Q: The target is NirD, the small subunit of nitrite reductase from Gordonia: MTVAARSTANEPADATTHPEAVPGQWVRACALADLAVGRGAGVLGPDFEQAALFRIPAVETDREAVVGRTRIYAIGNIDPFARAAVLSRGVTGDRAGEPTVASPLGKQVFSLRSGICLDDESMSVPSYAVRVVDDIVEVYFQRR

The starting binder is a nanobody: EVQLVESGGGLVQAGGSLRLSCVASGITDGDYFIAWYRQPPGNERDWVATIIQGSETYADSVKGRFTVSRDNAKNTLYLQMNSLEPEDTATYYCWDIYNEIWGQGTLVTVSS

Modelled complex:
């Protein structure tokens, strides 16, 4: 209760008038058909946040987020070693069943699931939620 | 249809611990993108922690004291809160990023 005019006054004009914090937003990235299997694409979110979107062949144990026998991942696009927005141009691969991308600049390898650098676990990029709605790929950017 | 129910809140002395649960029902997809938020009395909801496909992030104010974990068989996310302080007093909510649904909240009160 934050209504300023009375003795319950740690609140705004009244308890019903201030909006709830908005957790984040889904950003429309591209048509699913435009995201080639094994390729990455850059996505610009709010406040200059950049994600790298990847479409990877699904394996038999990938029951989650499978679209057309592929899985879509999103991680931060900025290579934290090179400080450049390049991970969408990286080489996708696999380490012991973990889907990965290698930076095109420093060749460090990142998990597409977690964003953790497998070569140096002290370094990471964010991981992002992804969905497909009406054949459009969307990426969730959390408000901080 | 997806529903989230938090539990485990209560009254605890400063320095104590609580474990909150967020039980999700109606989830059929394997992706689980959950965030914990808290709303201190008379204030807005603040982000606490997020788990996205094994990536865990925490607000600076709780880092090192709070840990998220998950039991996939029960569709349950836990928030382990250690070294609680009076400033942690709040209603704690879970948020399902994929389905865009809040839980009903569970109250945590930390007494000095």
């Amino acid at each position: 209760m934050t209504v300023a005019a009375r003795s319950t006054a740690n609140e705004p004009a009244d308890a019903t008038t201030h909006p709830e914090a908005v957790p984040g937003q889904w950003v429309r990235a591209c048509a699913l058909a435009d995201l080639a299997v094994g390729r990455g694409a850059g996505v610009l979110g709010p406040d200059f946040e950049q994600a790298a979107l990847f479409r990877i062949p699904a394996v038999e144990t990938d029951r989650e987020a499978v679209v057309g026998r592929t899985r879509i991942y999103a991680i931060g696009n900025i290579d934290p070693f090179a400080r450049a927005a390049v991970l969408s141009r990286g080489v996708t691969g696999d380490r012991a069943g973990e889907p990965t991308v290698a930076s095109p600049l420093g060749k460090q390898v990142f998990s597409l699931r977690s964003g953790i650098c497998l070569d140096d676990e002290s370094m990471s990029v964010p991981s992002y939620a992804v969905r497909v709605v009406d054949d459009i790929v969307e990426v969730y950017f959390q408000r901080r | 249809e997806v529903q989230l129910v938090e539990s485990g809140g209560g009254l605890v002395q400063a320095g104590g611990s609580l474990r909150l649960s967020c039980v999700a029902s109606g989830i059929t997809d394997g992706d689980y993108f959950i965030a914990w938020y808290r709303q201190p009395p008379g204030n807005e909801r603040d982000w606490v922690a997020t788990i996205i496909q094994g990536s865990e992030t925490y607000a600076d104010s709780v880092k090192g004291r709070f840990t998220v974990s998950r039991d996939n068989a029960k569709n349950t996310l836990y928030l382990q809160m250690n070294s609680l302080e009076p400033e942690d007093t709040a209603t704690y909510y879970c948020w399902d990023i994929y389905n865009e649904i809040w839980g009903q909240g569970t109250l945590v009160t930390v007494s000095s």

Where do they meet?

A: The binder covers target strand residues Trp26, Tyr140 and Gln142, and loops around Pro23, Glu64, Ser114 and Ala129. Numbering is sequential along each chain, with no antibody scheme. All structures and binding effects here are computed, not measured.

Q: How does binding shift, if at all, with D31V and F33Y in CDR1?

A: It shifts upward in the prediction, and both mutations stay. Asp31 forms a salt bridge with target Arg71 but sits near the like-charged Glu64; valine has neither interaction. Tyr33 rests on target Ala129, as phenylalanine does, and the binder repositions. Relieved repulsion may help, but this round cannot divide the credit.

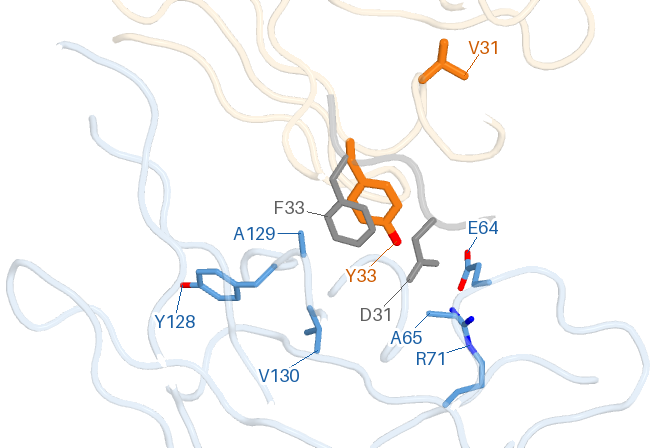
D31V and F33Y near target Glu64, Arg71 and Ala129, with old side chains gray, new ones orange and target residues blue. Each close-up shows one of several predicted models, with close polar atoms joined by dashes; a bond that most other predictions lack is treated as absent in the text.

Q: Introduce G54E in CDR2. What happens to binding?

A: Predicted binding increases, and Glu54 is kept. Glycine has no lasting contact, whereas glutamate lies against target Arg113 and Ser114, with a backbone-to-backbone hydrogen bond to Arg113. That attachment apparently outweighs the like charge of nearby target Glu98.

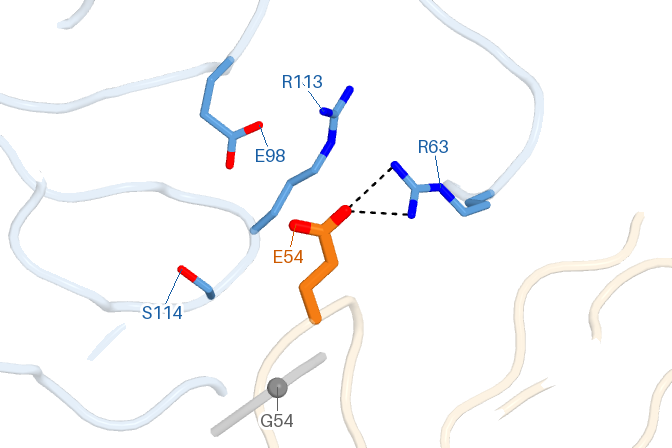
G54E with target Glu98, Arg113 and Ser114.

Q: Is the V31P, I52W variant worse than the running best?

A: Yes, it is predicted to be far worse. Val31 only grazes target Arg63, while Ile52 in CDR2 fits against target Ser127 and Tyr128. The variant has no reliable placement, so proline's rigidity and tryptophan's bulk are only suspects.

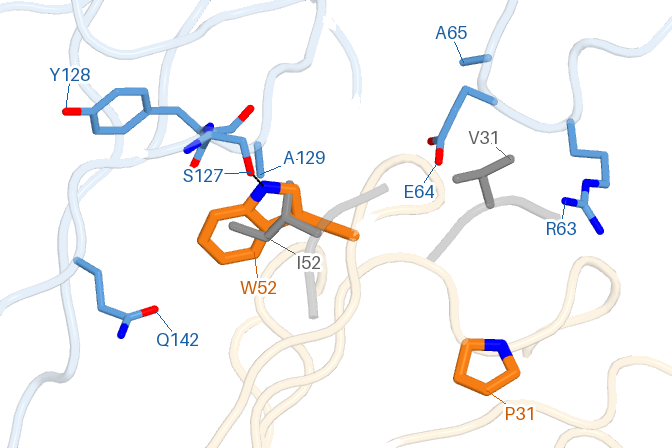
V31P and I52W with target Arg63, Ser127 and Tyr128.

Q: Following Y33F and S55I, how does the binder compare?

A: It binds far worse in the model. Phe33 still meets target Ala129 and adds Glu64, and Ile55 in CDR2 touches target Ser114 as serine does. But the binder moves, and its residues 52 and 54 lose their packing on target Ser127 and Arg113. Either mutation could be responsible.

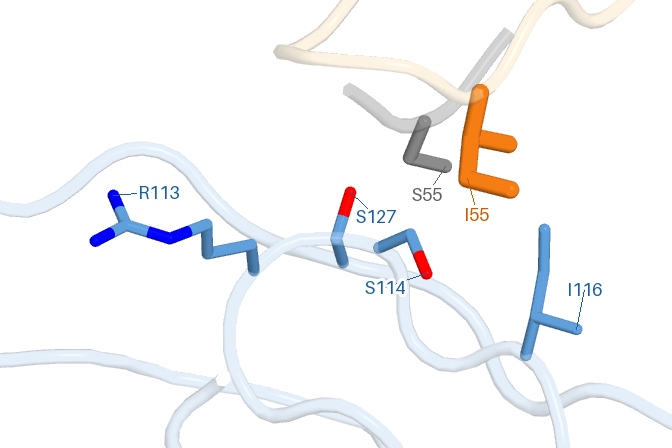
S55I with target Arg113, Ser114 and Ser127.

Q: Does Y98Q in CDR3 shift binding?

A: No shift is predicted, so Tyr98 stays. Both residues lie against target Arg131 and hydrogen-bond to it through their backbone, which suggests the ring is dispensable.

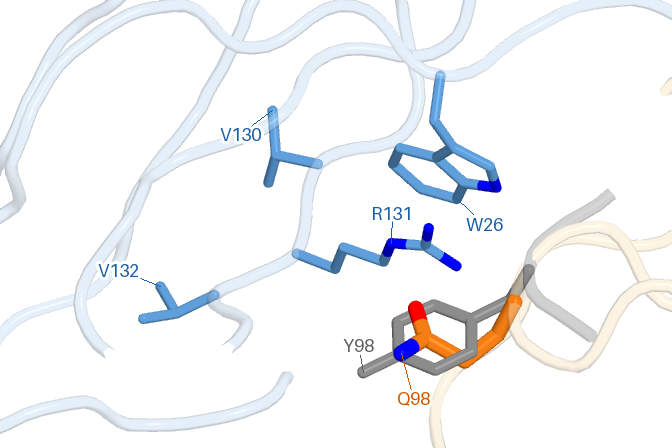
Y98Q with target Trp26 and Arg131.

Q: What happens to binding with Q53N in CDR2?

A: Computed binding increases, and Asn53 is carried forward. Glutamine merely brushes target Glu64, Tyr73 and Arg113. The shorter amide hydrogen-bonds to Arg71 and settles against Arg113, and the adjusted pose lets binder Tyr33 bond to the backbone of target Val130. A closer fit is the likely benefit.

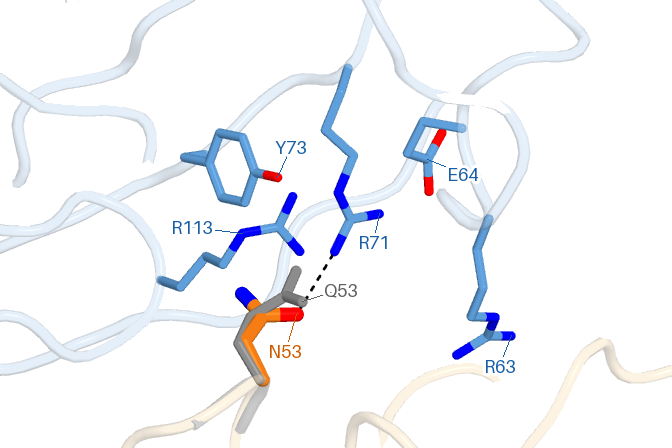
Q53N with target Glu64, Arg71, Tyr73 and Arg113.

Q: Is Y98Q worse on this new background?

A: No, it is predicted to be equivalent, and is not adopted. Gln98 keeps the backbone bond to target Arg131 but not the packing. Binder Tyr33 loses its hydrogen bond, while new contacts from binder Val31 and Ile52 perhaps compensate.

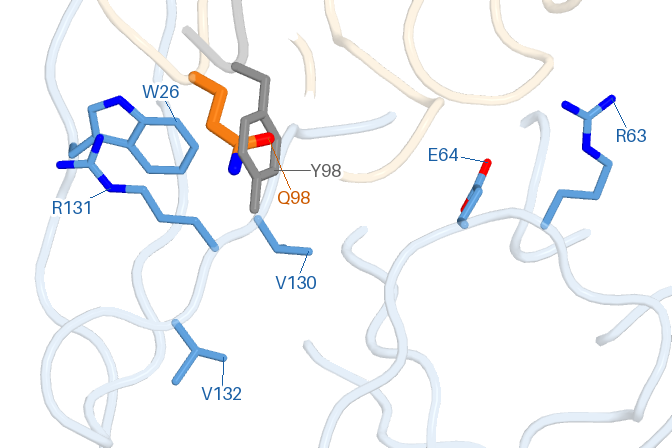
Y98Q with target Trp26, Val130 and Arg131.

Q: Following S55T and I97W, how does the binder compare?

A: Its modelled binding is far worse. Thr55 still touches target Ser114. In CDR3, Trp97 retains isoleucine's contacts with target Trp26 and Tyr140 and adds Ala129. However, binder Tyr33 loses its hold on target Ala129 and Val130, and binder Ile52 leaves Ser127. The large ring may displace them, though it is not tested alone.

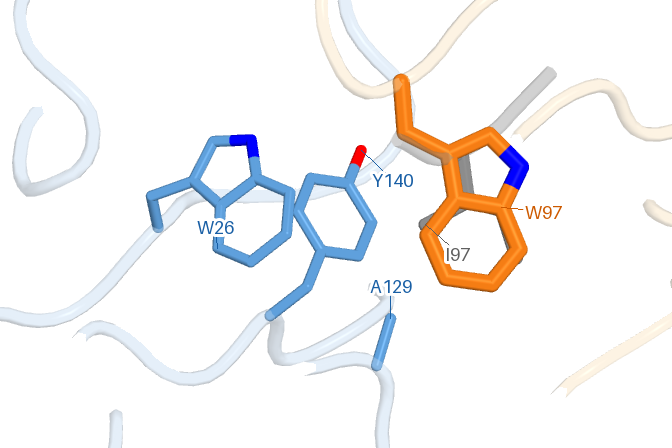
I97W with target Trp26, Ala129 and Tyr140.

Q: How does binding shift with E100Q in CDR3?

A: It stays about level in the prediction, so Glu100 remains. Glutamine still lies against target Trp26 but gives up the salt bridge to Arg131, implying that this charge pair adds little overall.

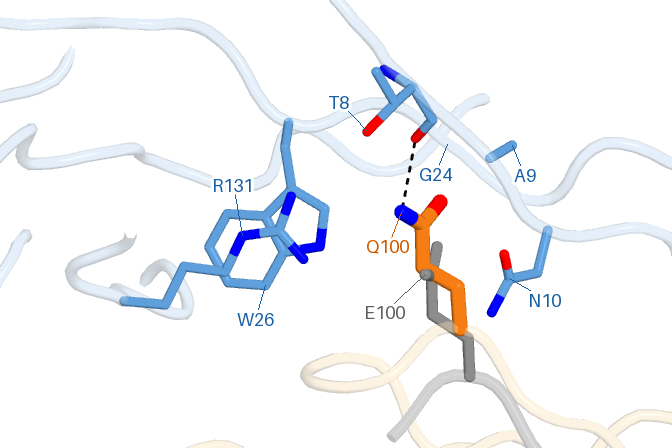
E100Q with target Trp26 and Arg131.

Q: Introduce S55D. What happens?

A: Predicted binding stays put, and serine is retained. Aspartate keeps the contact with target Ser114 and adds hydrogen bonds to Ser127, including its backbone. The cost of stripping water from a charge may cancel those gains.

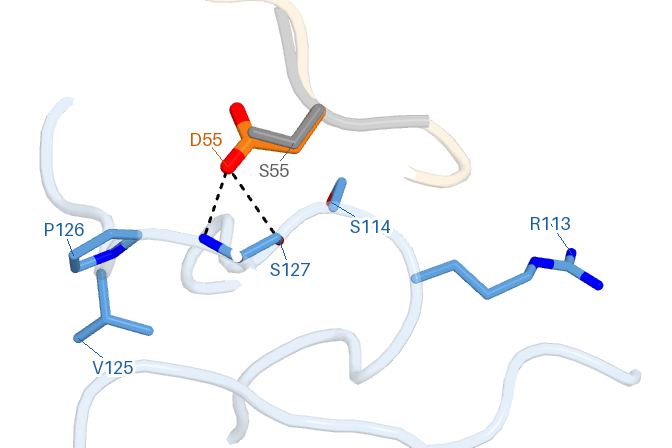
S55D with target Ser114 and Ser127.

Q: Is I52L worse than the running best?

A: Yes, it is computed to be worse. Leucine keeps target Ser127 and Tyr128 and also reaches Ala129, but the pose changes and binder Tyr33 loses its bond to target Val130. Isoleucine's branching, closer to the backbone, seems to suit this surface better.

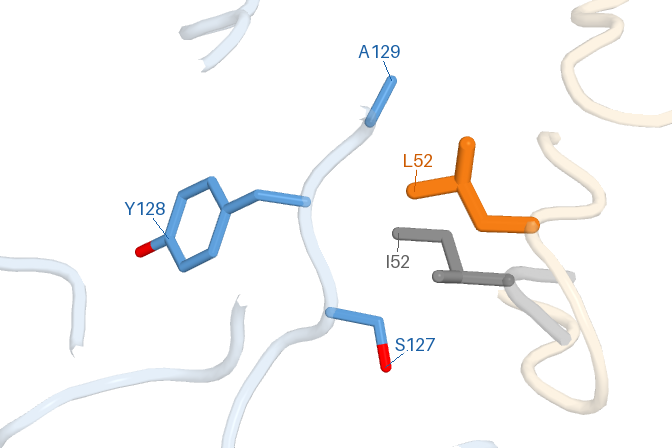
I52L with target Ser127, Tyr128 and Ala129.

Q: Following Y32F together with I52L, how does it compare?

A: It binds worse in the model. Phe32 in CDR1 lacks tyrosine's contact with target Arg63, and Leu52 again extends to target Ala129. Since I52L is unfavorable alone, the effect of Y32F remains unclear.

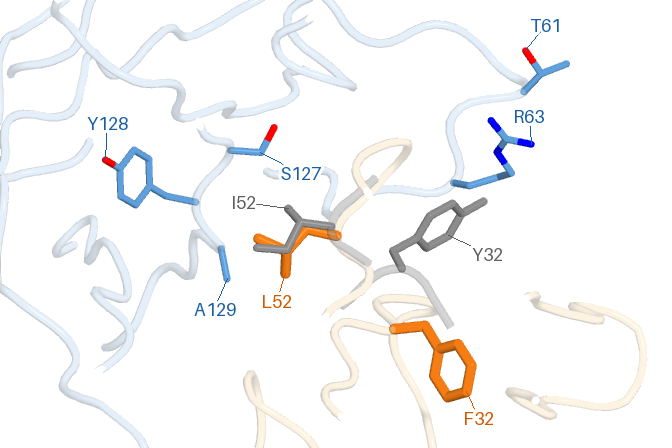
Y32F and I52L with target Arg63, Ser127, Tyr128 and Ala129.

Q: Does E54L shift binding?

A: No shift is predicted, and Glu54 stays. Leucine preserves the backbone bond to target Arg113 and the packing on Arg113 and Ser114. Glutamate's advantage over glycine therefore probably comes from these contacts more than from charge.

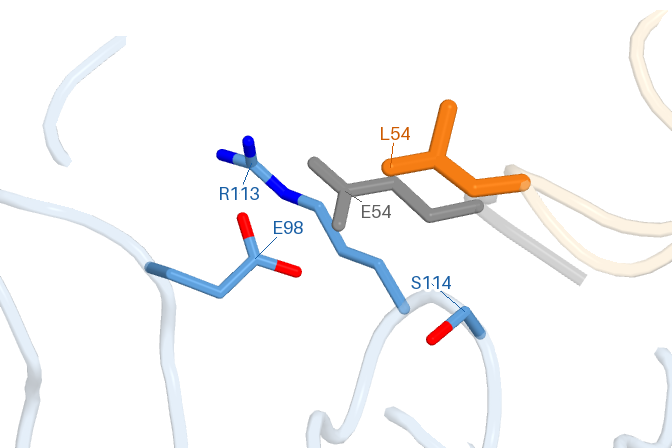
E54L with target Glu98, Arg113 and Ser114.

Q: What happens with N53D and S55E?

A: Predicted binding decreases. Asp53 turns the hydrogen bond with target Arg71 into a salt bridge but leaves Arg113. Glu55 trades target Ser114 for Pro126 and Ser127, bonding to the latter's backbone. Three consecutive acidic residues may be too many near target Glu64 and Glu98.

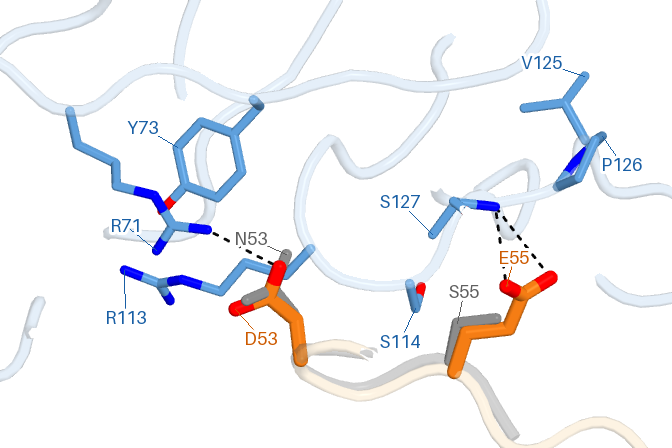
N53D and S55E with target Arg71, Arg113, Pro126 and Ser127.

Q: Is the I34M, N53L variant worse than the running best?

A: No, it is predicted to be better, and both mutations are kept. Leu53 gives up the bond to target Arg71 and nestles against Glu64, Tyr73 and Arg113, whose ring and side-chain carbons can accommodate a nonpolar group. The gain comes despite binder Tyr33 losing its hydrogen bond. Residue 34 in CDR1 has no lasting target contact either way, but could contribute indirectly.

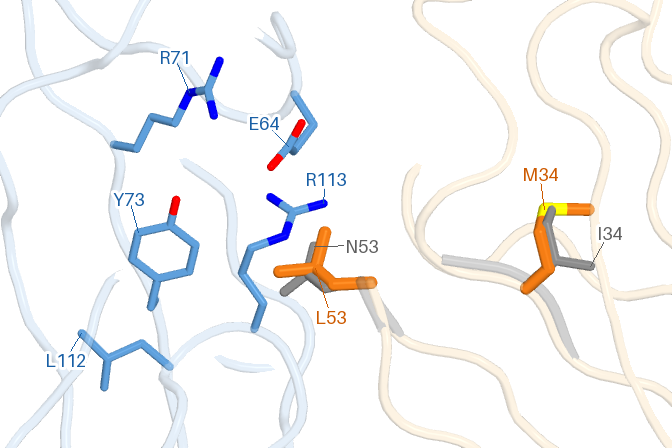
I34M and N53L with target Glu64, Arg71, Tyr73 and Arg113.

Q: Following W95M and I97R in CDR3, how does the binder compare?

A: It is predicted to bind far worse, with no dependable pose. In the running best, Trp95 rests on target Pro23 and hydrogen-bonds to Tyr140, while Ile97 lies against Trp26 and Tyr140. Removing a ring and putting a charge into this largely nonpolar patch could each be costly.

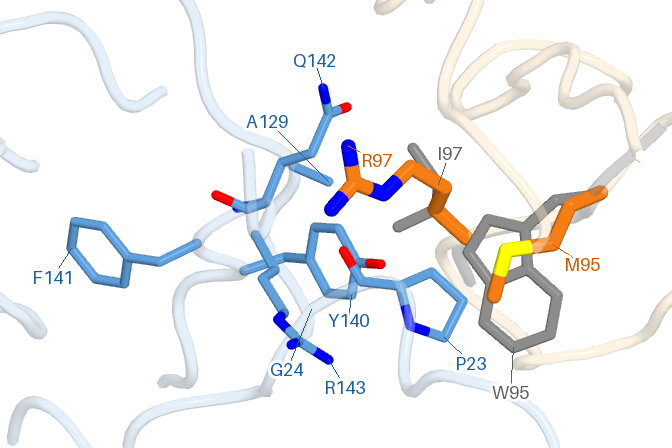
W95M and I97R, overlaid on the earlier design's pose, with target Pro23 and Tyr140.

Q: How does binding shift with T50N and L53Q in CDR2?

A: It shifts downward in the model. Asn50 keeps threonine's hydrogen bond to target Gln142. Gln53 still meets target Tyr73 and Arg113 but loses Glu64. That points toward position 53, where asparagine also outdoes glutamine, although T50N may share the cost.

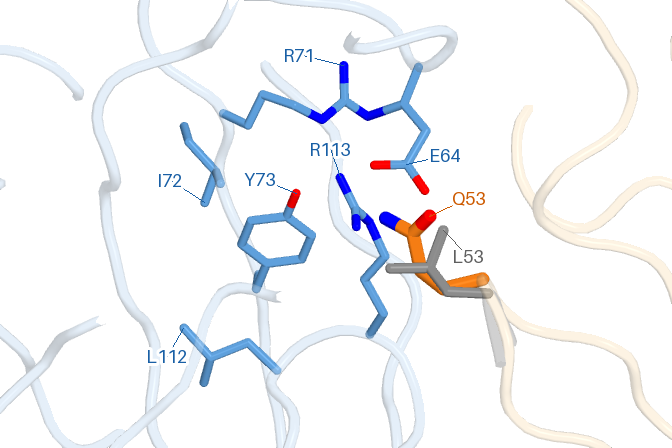
L53Q with target Glu64, Tyr73 and Arg113.

Q: Introduce Y33F alone. What happens?

A: Computed binding decreases. Both rings rest on target Ala129, but the binder moves: its Ile97 and Tyr98 lose backbone bonds to target Trp26 and Arg131, though Tyr98 finds other contacts. The hydroxyl seems to matter, yet it has no steady bond to the target in the running best, so the reason is uncertain.

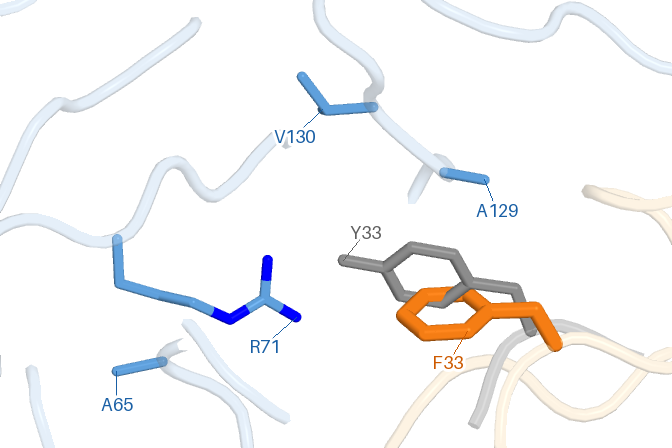
Y33F with target Ala129 and Val130.

Q: Which design is best overall?

A: The one from round 15, predicted to bind far better than the start. It carries D31V, F33Y, I34M, Q53L and G54E, and its modelled interface is confident: EVQLVESGGGLVQAGGSLRLSCVASGITDGVYYMAWYRQPPGNERDWVATIILESETYADSVKGRFTVSRDNAKNTLYLQMNSLEPEDTATYYCWDIYNEIWGQGTLVTVSS

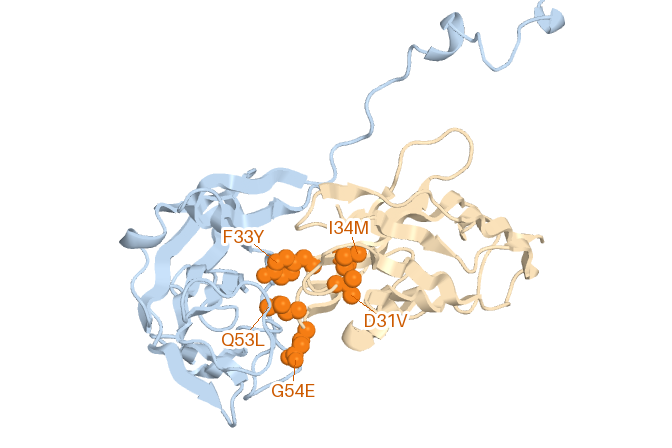
The final complex, with the target pale blue, the binder pale orange and side chains that differ from the start as orange spheres.

Q: What does this target want from a binder?

A: The predictions favor nonpolar packing supported by backbone hydrogen bonds. In CDR3, that means Trp95 and Ile97 against target Pro23, Trp26 and Tyr140, with framework Tyr37 and Trp102 also covering Pro23. In CDR1, they favor tyrosine at 33 over target Ala129. In CDR2, they favor Thr50 bonding to target Gln142, isoleucine at 52 against Ser127 and Tyr128, leucine at 53 beside Tyr73 (tested alongside Met34), and glutamate or leucine at 54 against Arg113. Binder position 55 tolerates aspartate, and 98 and 100 tolerate glutamine.

They disfavor Phe33, Leu52 and Gln53 in the binder. Tryptophan at 52 or 97, arginine at 97, loss of Trp95 and a run of acids in CDR2 also look risky, though each appears only in a paired mutation. Extra contacts alone do not reliably improve predicted binding, especially when they disturb existing ones.